Shaping a minibinder against a DUF3253 protein

Our target is a DUF3253 domain-containing protein from Acidobacteriaceae: MKREESTIRATILHLLKQRGEGKTICPSEVARAIAGDTRSDWEPWMEPIRNVAAGMADEGRLQITQRGHPVNAATAKGPIRLRLP

Our starting design is a helical minibinder of 92 residues: SQEELRKEIAKYAKEFEKLRNQFKEYLKKNGVDLERFSSLFKLVSSLISFLKKKLKDSRKEVTEADLEEIKAIQKMFEERFSKTMKRVKARQ

Predicted starting complex, target first:
């Protein structure tokens, strides 16, 4: 659990750095980067990634958006995007 | 010190390149489609490239976070390699 969190955080931050300022990534991009491109391998990572991203947002390390607008991960429903603050 | 951190990151980057190539060769040897891991290989290659560029530019500083990042992602890669080997052996 703690090791997975560190992996998820590192992956999110690197992918965002590569994408550039003002751009977003989705949690499935993070999942595929960690677990490979086979759906049964990456899909279980979706919930842990969302939880870690929410924690990063609480720390001010990340913004979580929906339809281009910042949202609170705890109350947001449906697909989210991740962005550098 | 900055000099020590640069040397350590360079060591990890060099080892990670070898590991990435070993996994690719393993997949080829065992008939596993590399495209199943294209996102992982893209991540690893971009991380190695990013750090190598940073190391070559004396104007840029490397950080403990850079070292922790390559360590975390390399460890994850090793775990994926190991799991893939187990899966391949189970099919045989």

The site is mostly helical. One stretch of the target presents Arg3, Ser6, Thr7, Ala10, His14 and Gln18. Another runs from Arg32 to Ala35 and into a loop carrying Asp37, with Asp41 and Trp45 beyond. The binder meets this surface with its second and third helices.

Every structure and outcome here comes from prediction, and no binding has been measured. We compare each mutant with the template, the best design up to that point.

1. We begin with S39A. The binder's Ser39, in helix 2, rests against the target's Arg32 and hydrogen-bonds to Asp37 through both side chain and backbone. The mutant is predicted to bind far worse. Alanine still touches Arg32, but the bonds to Asp37 vanish, as does the backbone bond from the neighboring Ser38. The hydroxyl probably helps hold this whole turn against the carboxylate.

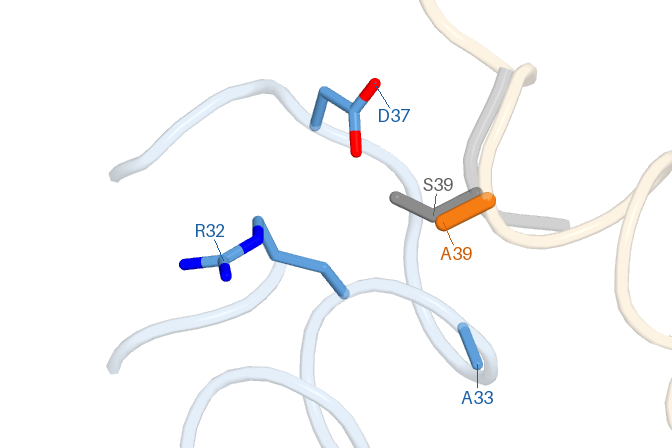
S39A beside the target's Arg32, Ala33 and Asp37, with the old side chain gray, the new one orange and target residues blue. Each close-up shows one of several predicted models, with close polar atoms joined by dashes; the description keeps to bonds found in a majority of the models.

2. E69K reverses a charge in helix 3, where Glu69 hydrogen-bonds to the target's His14 and forms a salt bridge with its Lys17. Predicted binding is far worse. The lysine only grazes Ala10 and His14, although the binder's Phe50 now reaches Lys17. Placing a positive charge near the target's own lysine is the likely problem.

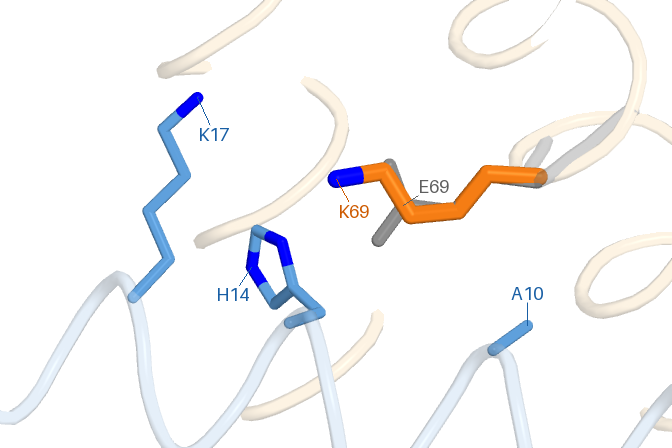
E69K with the target's Ala10, His14 and Lys17.

3. F50S removes a helix 2 ring that lies against the target's His14. The prediction is essentially unchanged, and we keep the template. Serine only brushes His14 and Gln18, so the ring seems dispensable, perhaps because the binder's Leu43, Ser46 and Leu47 also surround that histidine.

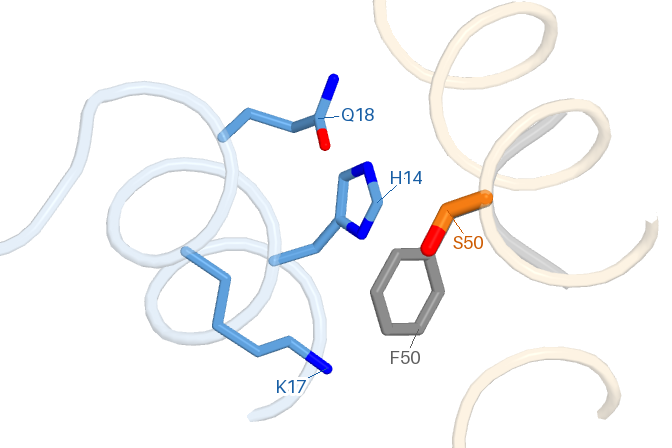
F50S with the target's His14, Lys17 and Gln18.

4. Late in helix 3, R87L replaces an arginine that pairs with the target's Asp41. This mutant is predicted to bind about as well as the template, which stays. Leucine makes no lasting contact, while the binder's Glu69 picks up Ala10. A salt bridge at the rim may be worth little, since water competes for both charges.

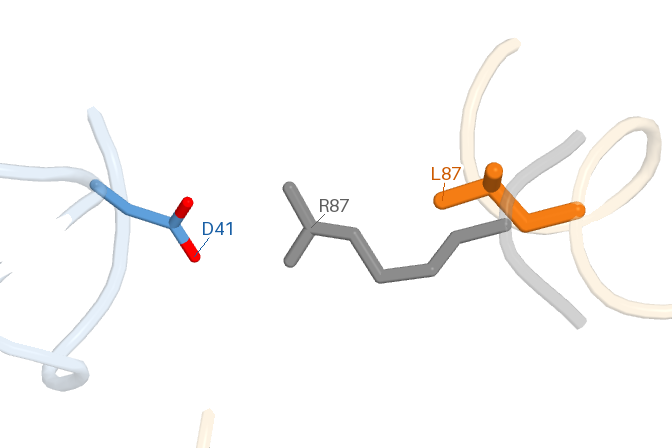
R87L with the target's Asp41.

5. Now take R36L, I73M and R87H together. Arg36, in helix 2, bonds backbone to backbone with the target's Asp37; Ile73, in helix 3, sits against Ala10; and Arg87 pairs with Asp41. The combination is predicted to bind far worse. The binder can no longer be placed reliably, so we have no contacts to read and cannot single out a mutation.

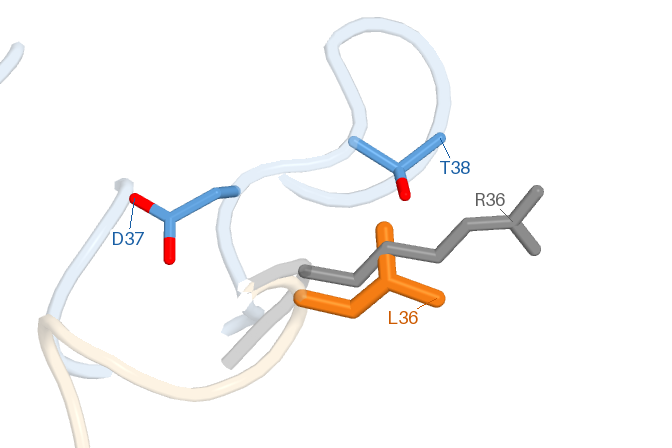
R36L with the target's Asp37 and Thr38.

6. This mutant combines R36E, A72E and E79A. Arg36 has its backbone bond to Asp37, while in helix 3 Ala72 skims the target's Ser6, Thr7 and Ala10, and Glu79 pairs with Arg3. Predicted binding holds level, and the template stays. Glu72 hydrogen-bonds to Ser6 and Thr7, and Glu36 keeps the backbone bond but brings its charge near the target's Asp41. The Arg3 bridge goes, along with Glu69's bond to His14, and the binder's Lys75 leaves Arg3. Gains and losses may cancel.

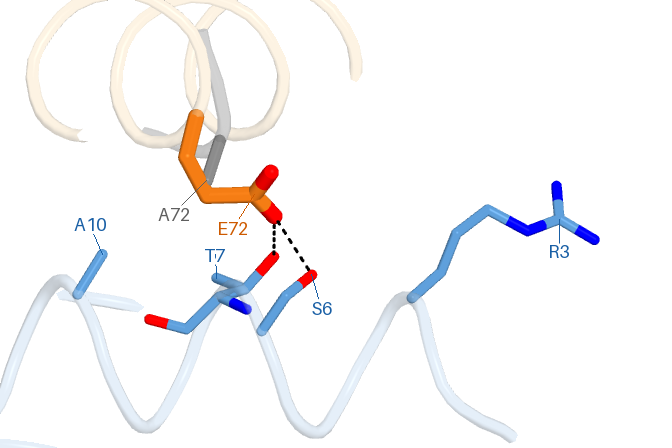
A72E with the target's Arg3, Ser6, Thr7 and Ala10.

7. S39A, E69R and E79D alter the binder's partners for Asp37, for His14 and Lys17, and for Arg3, respectively. The result is far worse predicted binding, with no dependable arrangement of the complex. S39A was damaging alone, and Arg69 repeats the charge reversal we saw with lysine. Either could be enough, so we learn little about Asp79.

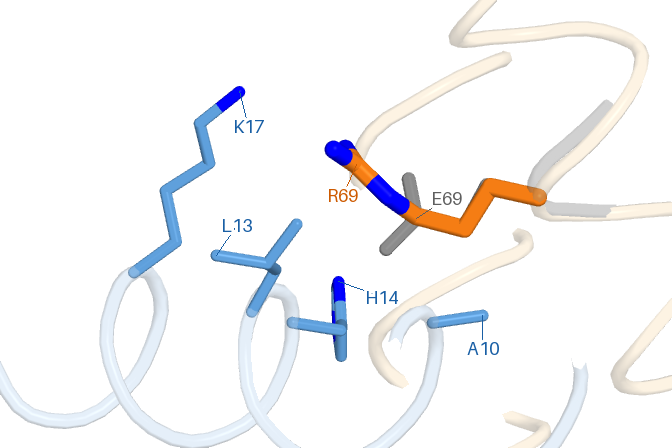
E69R with the target's Ala10, Leu13, His14 and Lys17.

8. Next come R36Y, I73S and R80V. Arg36 meets the target's Asp37, Ile73 covers Ala10, and Arg80, in helix 3, lies along Ala35 and hydrogen-bonds to its backbone. This mutant is predicted to bind far worse, and its position is uncertain. Serine offers less nonpolar surface and valine sits poorly in helices, but we cannot separate these possibilities from the tyrosine's effect.

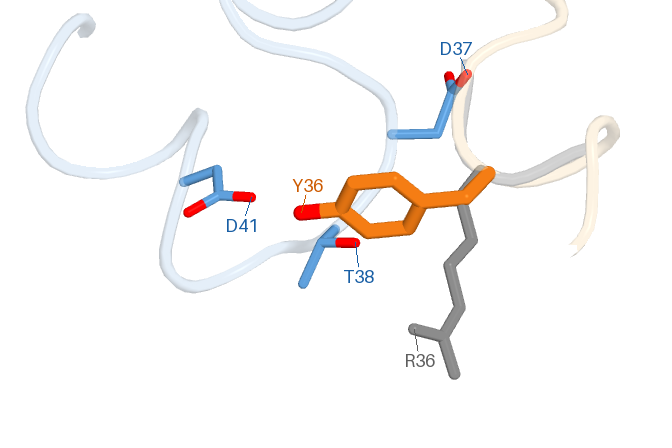
R36Y, laid onto the template's pose, with the target's Asp37, Thr38 and Asp41.

9. Here R36Y joins S46N and E79S. Besides Arg36 at Asp37 and Glu79 at Arg3, this changes Ser46 in helix 2, which hydrogen-bonds to the target's His14 and touches Gln18. Predicted binding is far worse, without a trustworthy placement. Every mutant with leucine or tyrosine at position 36 has fared this way, which is suggestive, but each carries other mutations too.

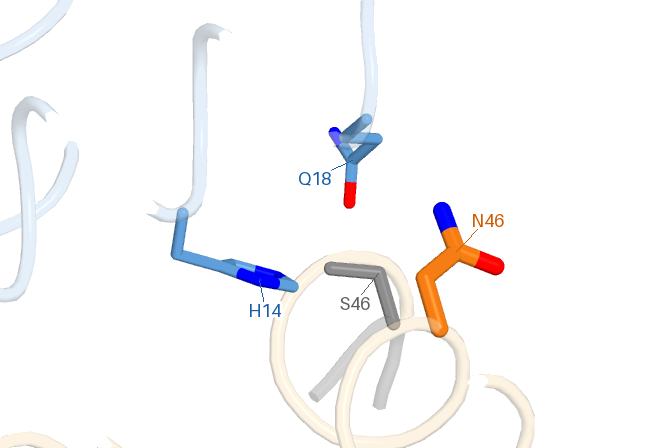
S46N with the target's His14 and Gln18.

10. R36K changes only the arginine whose backbone bonds to the target's Asp37. The mutant is predicted to bind better and becomes the template. Lysine makes the same backbone bond and keeps the positive charge near an acidic patch, so the contacts do not explain the gain.

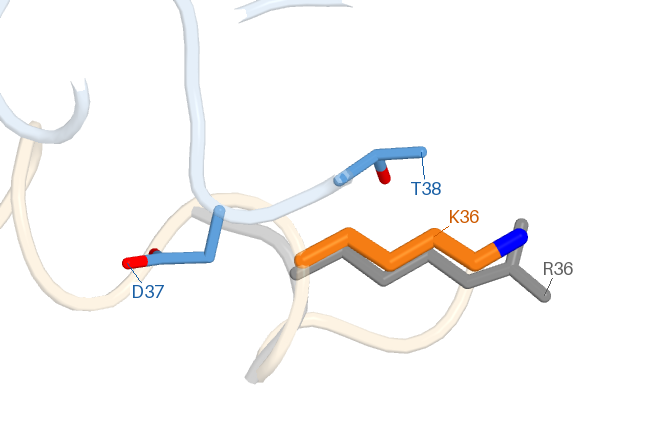
R36K with the target's Asp37 and Thr38.

11. K75N replaces a helix 3 lysine that lies against the target's Arg3, positive beside positive. Predicted binding is better, and we carry Asn75 forward with Lys36. The asparagine has no persistent target contact, while the binder's Arg80 firms up its bond to the Ala35 backbone. Relief of repulsion is the likely benefit: a residue can help just by getting out of the way.

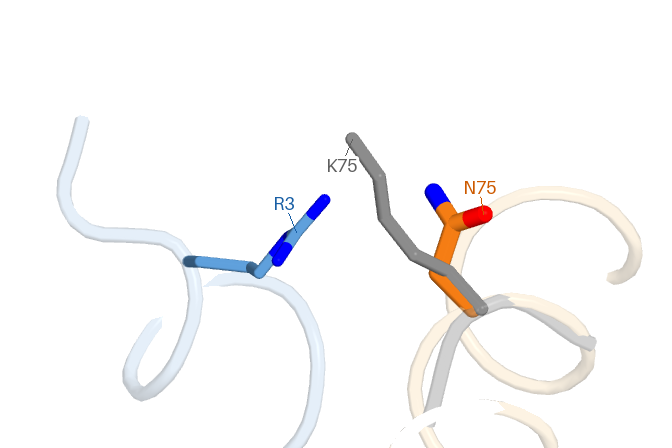
K75N with the target's Arg3.

12. Consider L40Q, L55I and E69A together. In helix 2, Leu40 only grazes the target's Arg32, Ala33 and Ile34, and Leu55 makes no regular contact; Glu69 now just pairs with Lys17. This mutant is predicted to bind better, and all three mutations enter the template. Gln40 hydrogen-bonds to the Ile34 backbone and lies along Ile34, Ala35 and Gly36. Ile55 stays clear of the target, and Ala69 brushes Ala10. Elsewhere the binder's Ala72 engages Ser6 and Thr7, its Met76 reaches Trp45, and its Leu43 loses Leu15. An amide suits the exposed carbonyls at a helix end, making Gln40 a plausible contributor, though none of the three is tested alone. The Lys17 bridge appears expendable here.

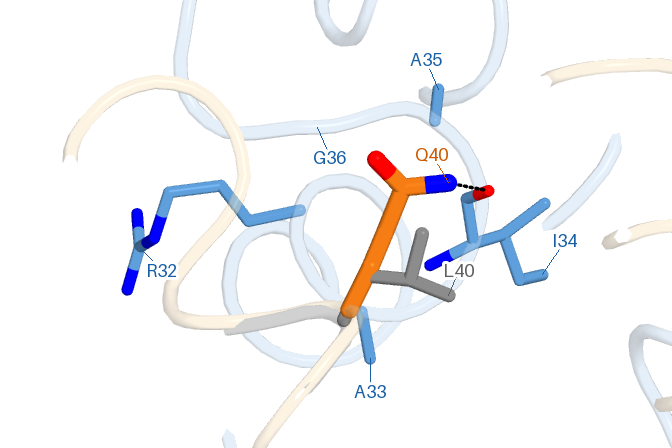
L40Q with the target's Arg32, Ala33, Ile34, Ala35 and Gly36.

13. E79F puts a ring in place of the glutamate that pairs with the target's Arg3. We see no real change in predicted binding, so Glu79 stays. Phenylalanine hardly meets Arg3, but the binder's Asn75 now hydrogen-bonds to it and Met76 moves against it. These neighbors may make up for the lost bridge.

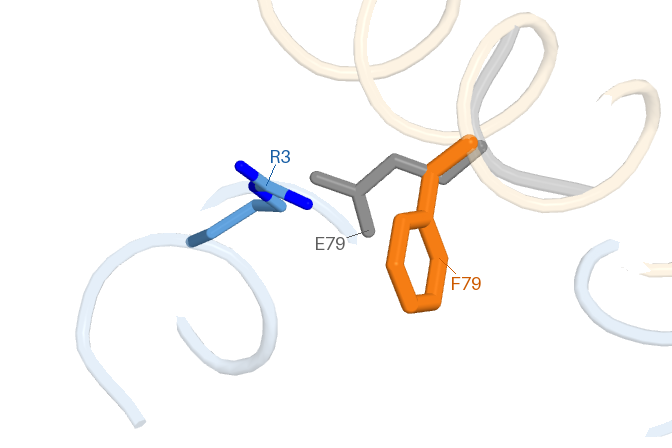
E79F with the target's Arg3.

14. F37Y adds a hydroxyl to the binder's Phe37, a helix 2 residue in glancing contact with the target's Asp37. The two designs are predicted to bind about equally, and we keep phenylalanine. Tyrosine is just as peripheral, its hydroxyl apparently finding no partner on the target.

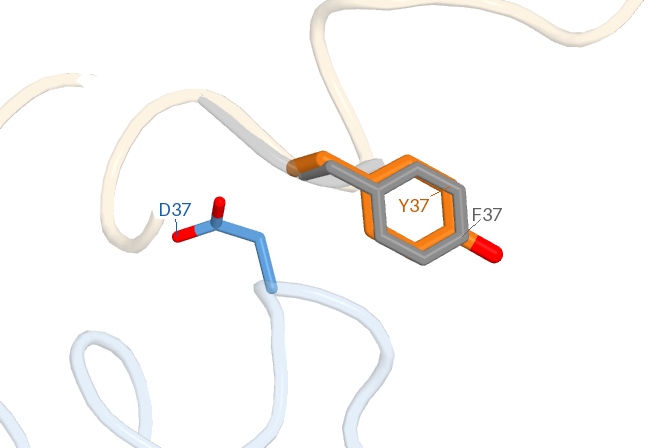
F37Y with the target's Asp37.

15. Now F37Y accompanies S39Q and R80Y. Phe37 skims the target's Asp37, Ser39 bonds to it and touches Arg32, and Arg80 holds Ala35. The mutant is predicted to bind far worse. Tyr37 drifts off the target. Gln39 keeps Arg32 but loses Asp37, and the binder's Ser38 loses its backbone bond there too. Tyr80 touches Ala35 and bonds to Trp45, while the binder's Leu43 and Ala72 lose their contact with His14 and bond to Thr7, respectively. The echo of S39A points to position 39, where glutamine is probably too long, although Tyr80 may share the blame.

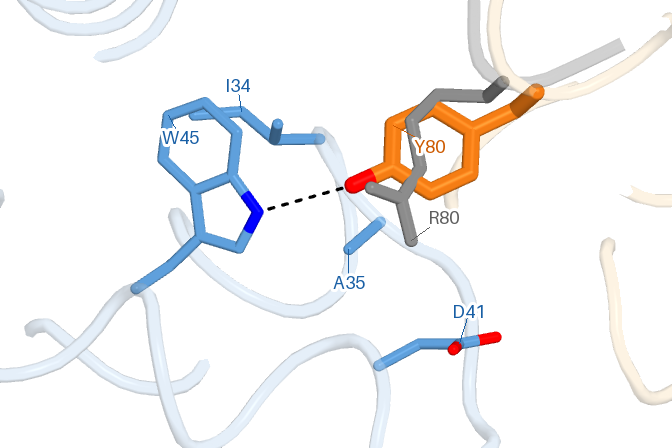
R80Y with the target's Ile34, Ala35, Asp41 and Trp45.

16. R80Q shortens and neutralizes the arginine bonded to the backbone of the target's Ala35. Predicted binding stays about the same, and Arg80 remains. Glutamine only brushes Ala35 and Gly36, and the binder's links from Ala72 to Thr7 and from Met76 to Trp45 lapse. None of these contacts seems essential.

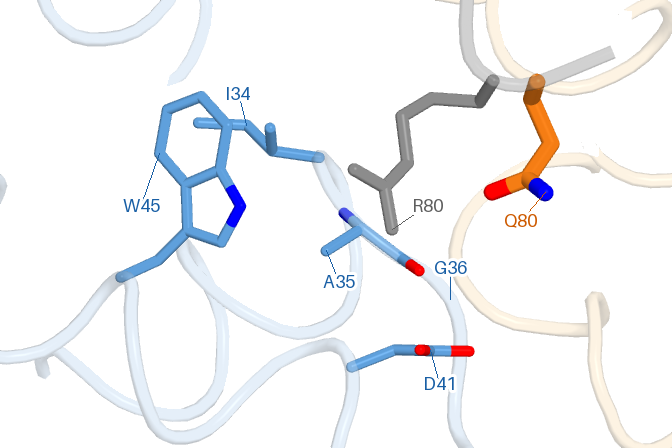
R80Q with the target's Ile34, Ala35, Gly36, Asp41 and Trp45.

17. A72V enlarges an alanine that touches the target's Ser6 and bonds to Thr7 through its backbone. The prediction is comparable, so we keep alanine. Valine rests against both residues, but that bond is gone and the binder's Leu43 slips off His14. There seems to be room here, with no net reward for filling it.

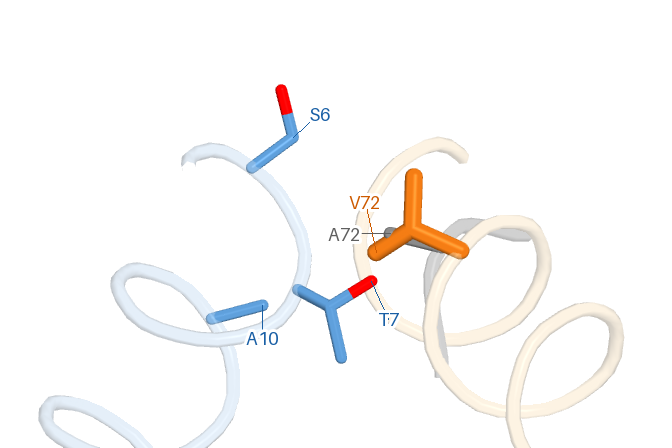
A72V with the target's Ser6, Thr7 and Ala10.

The best design is therefore mutant 12, carrying R36K, L40Q, L55I, E69A and K75N. It is predicted to bind far better than the start, with a confidently modelled interface. Its sequence is: SQEELRKEIAKYAKEFEKLRNQFKEYLKKNGVDLEKFSSQFKLVSSLISFLKKKIKDSRKEVTEADLEAIKAIQNMFEERFSKTMKRVKARQ

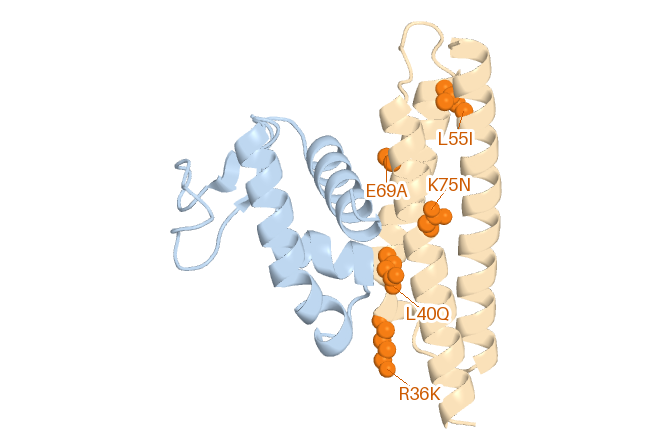
The final complex, with the target pale blue, the binder pale orange and side chains that differ from the start as orange spheres.

So what does this target want? Above all, the predictions favor a small hydroxyl side chain at binder position 39, where serine joins the backbones of positions 36 and 38 in gripping the target's Asp37. They prefer lysine to arginine at 36, and the best design has glutamine at 40 to meet the Ile34 backbone.

The binder's Leu43, Ser46 and Leu47 surround the target's His14, while its Ile73 and Met76 lay nonpolar surface over Thr7, Ala10, Ile34 and Trp45. None of these is varied alone, so their importance is inferred from structure. Positions 50, 72, 79, 80 and 87 each tolerate a substitution, and the salt bridges at the rim seem individually optional.

The predictions favor avoiding positive charge at binder positions 69 and 75, which face the target's Lys17 and Arg3; neutral alanine and asparagine serve there. They also argue against replacing Ser39 and, more tentatively, against leucine or tyrosine at position 36.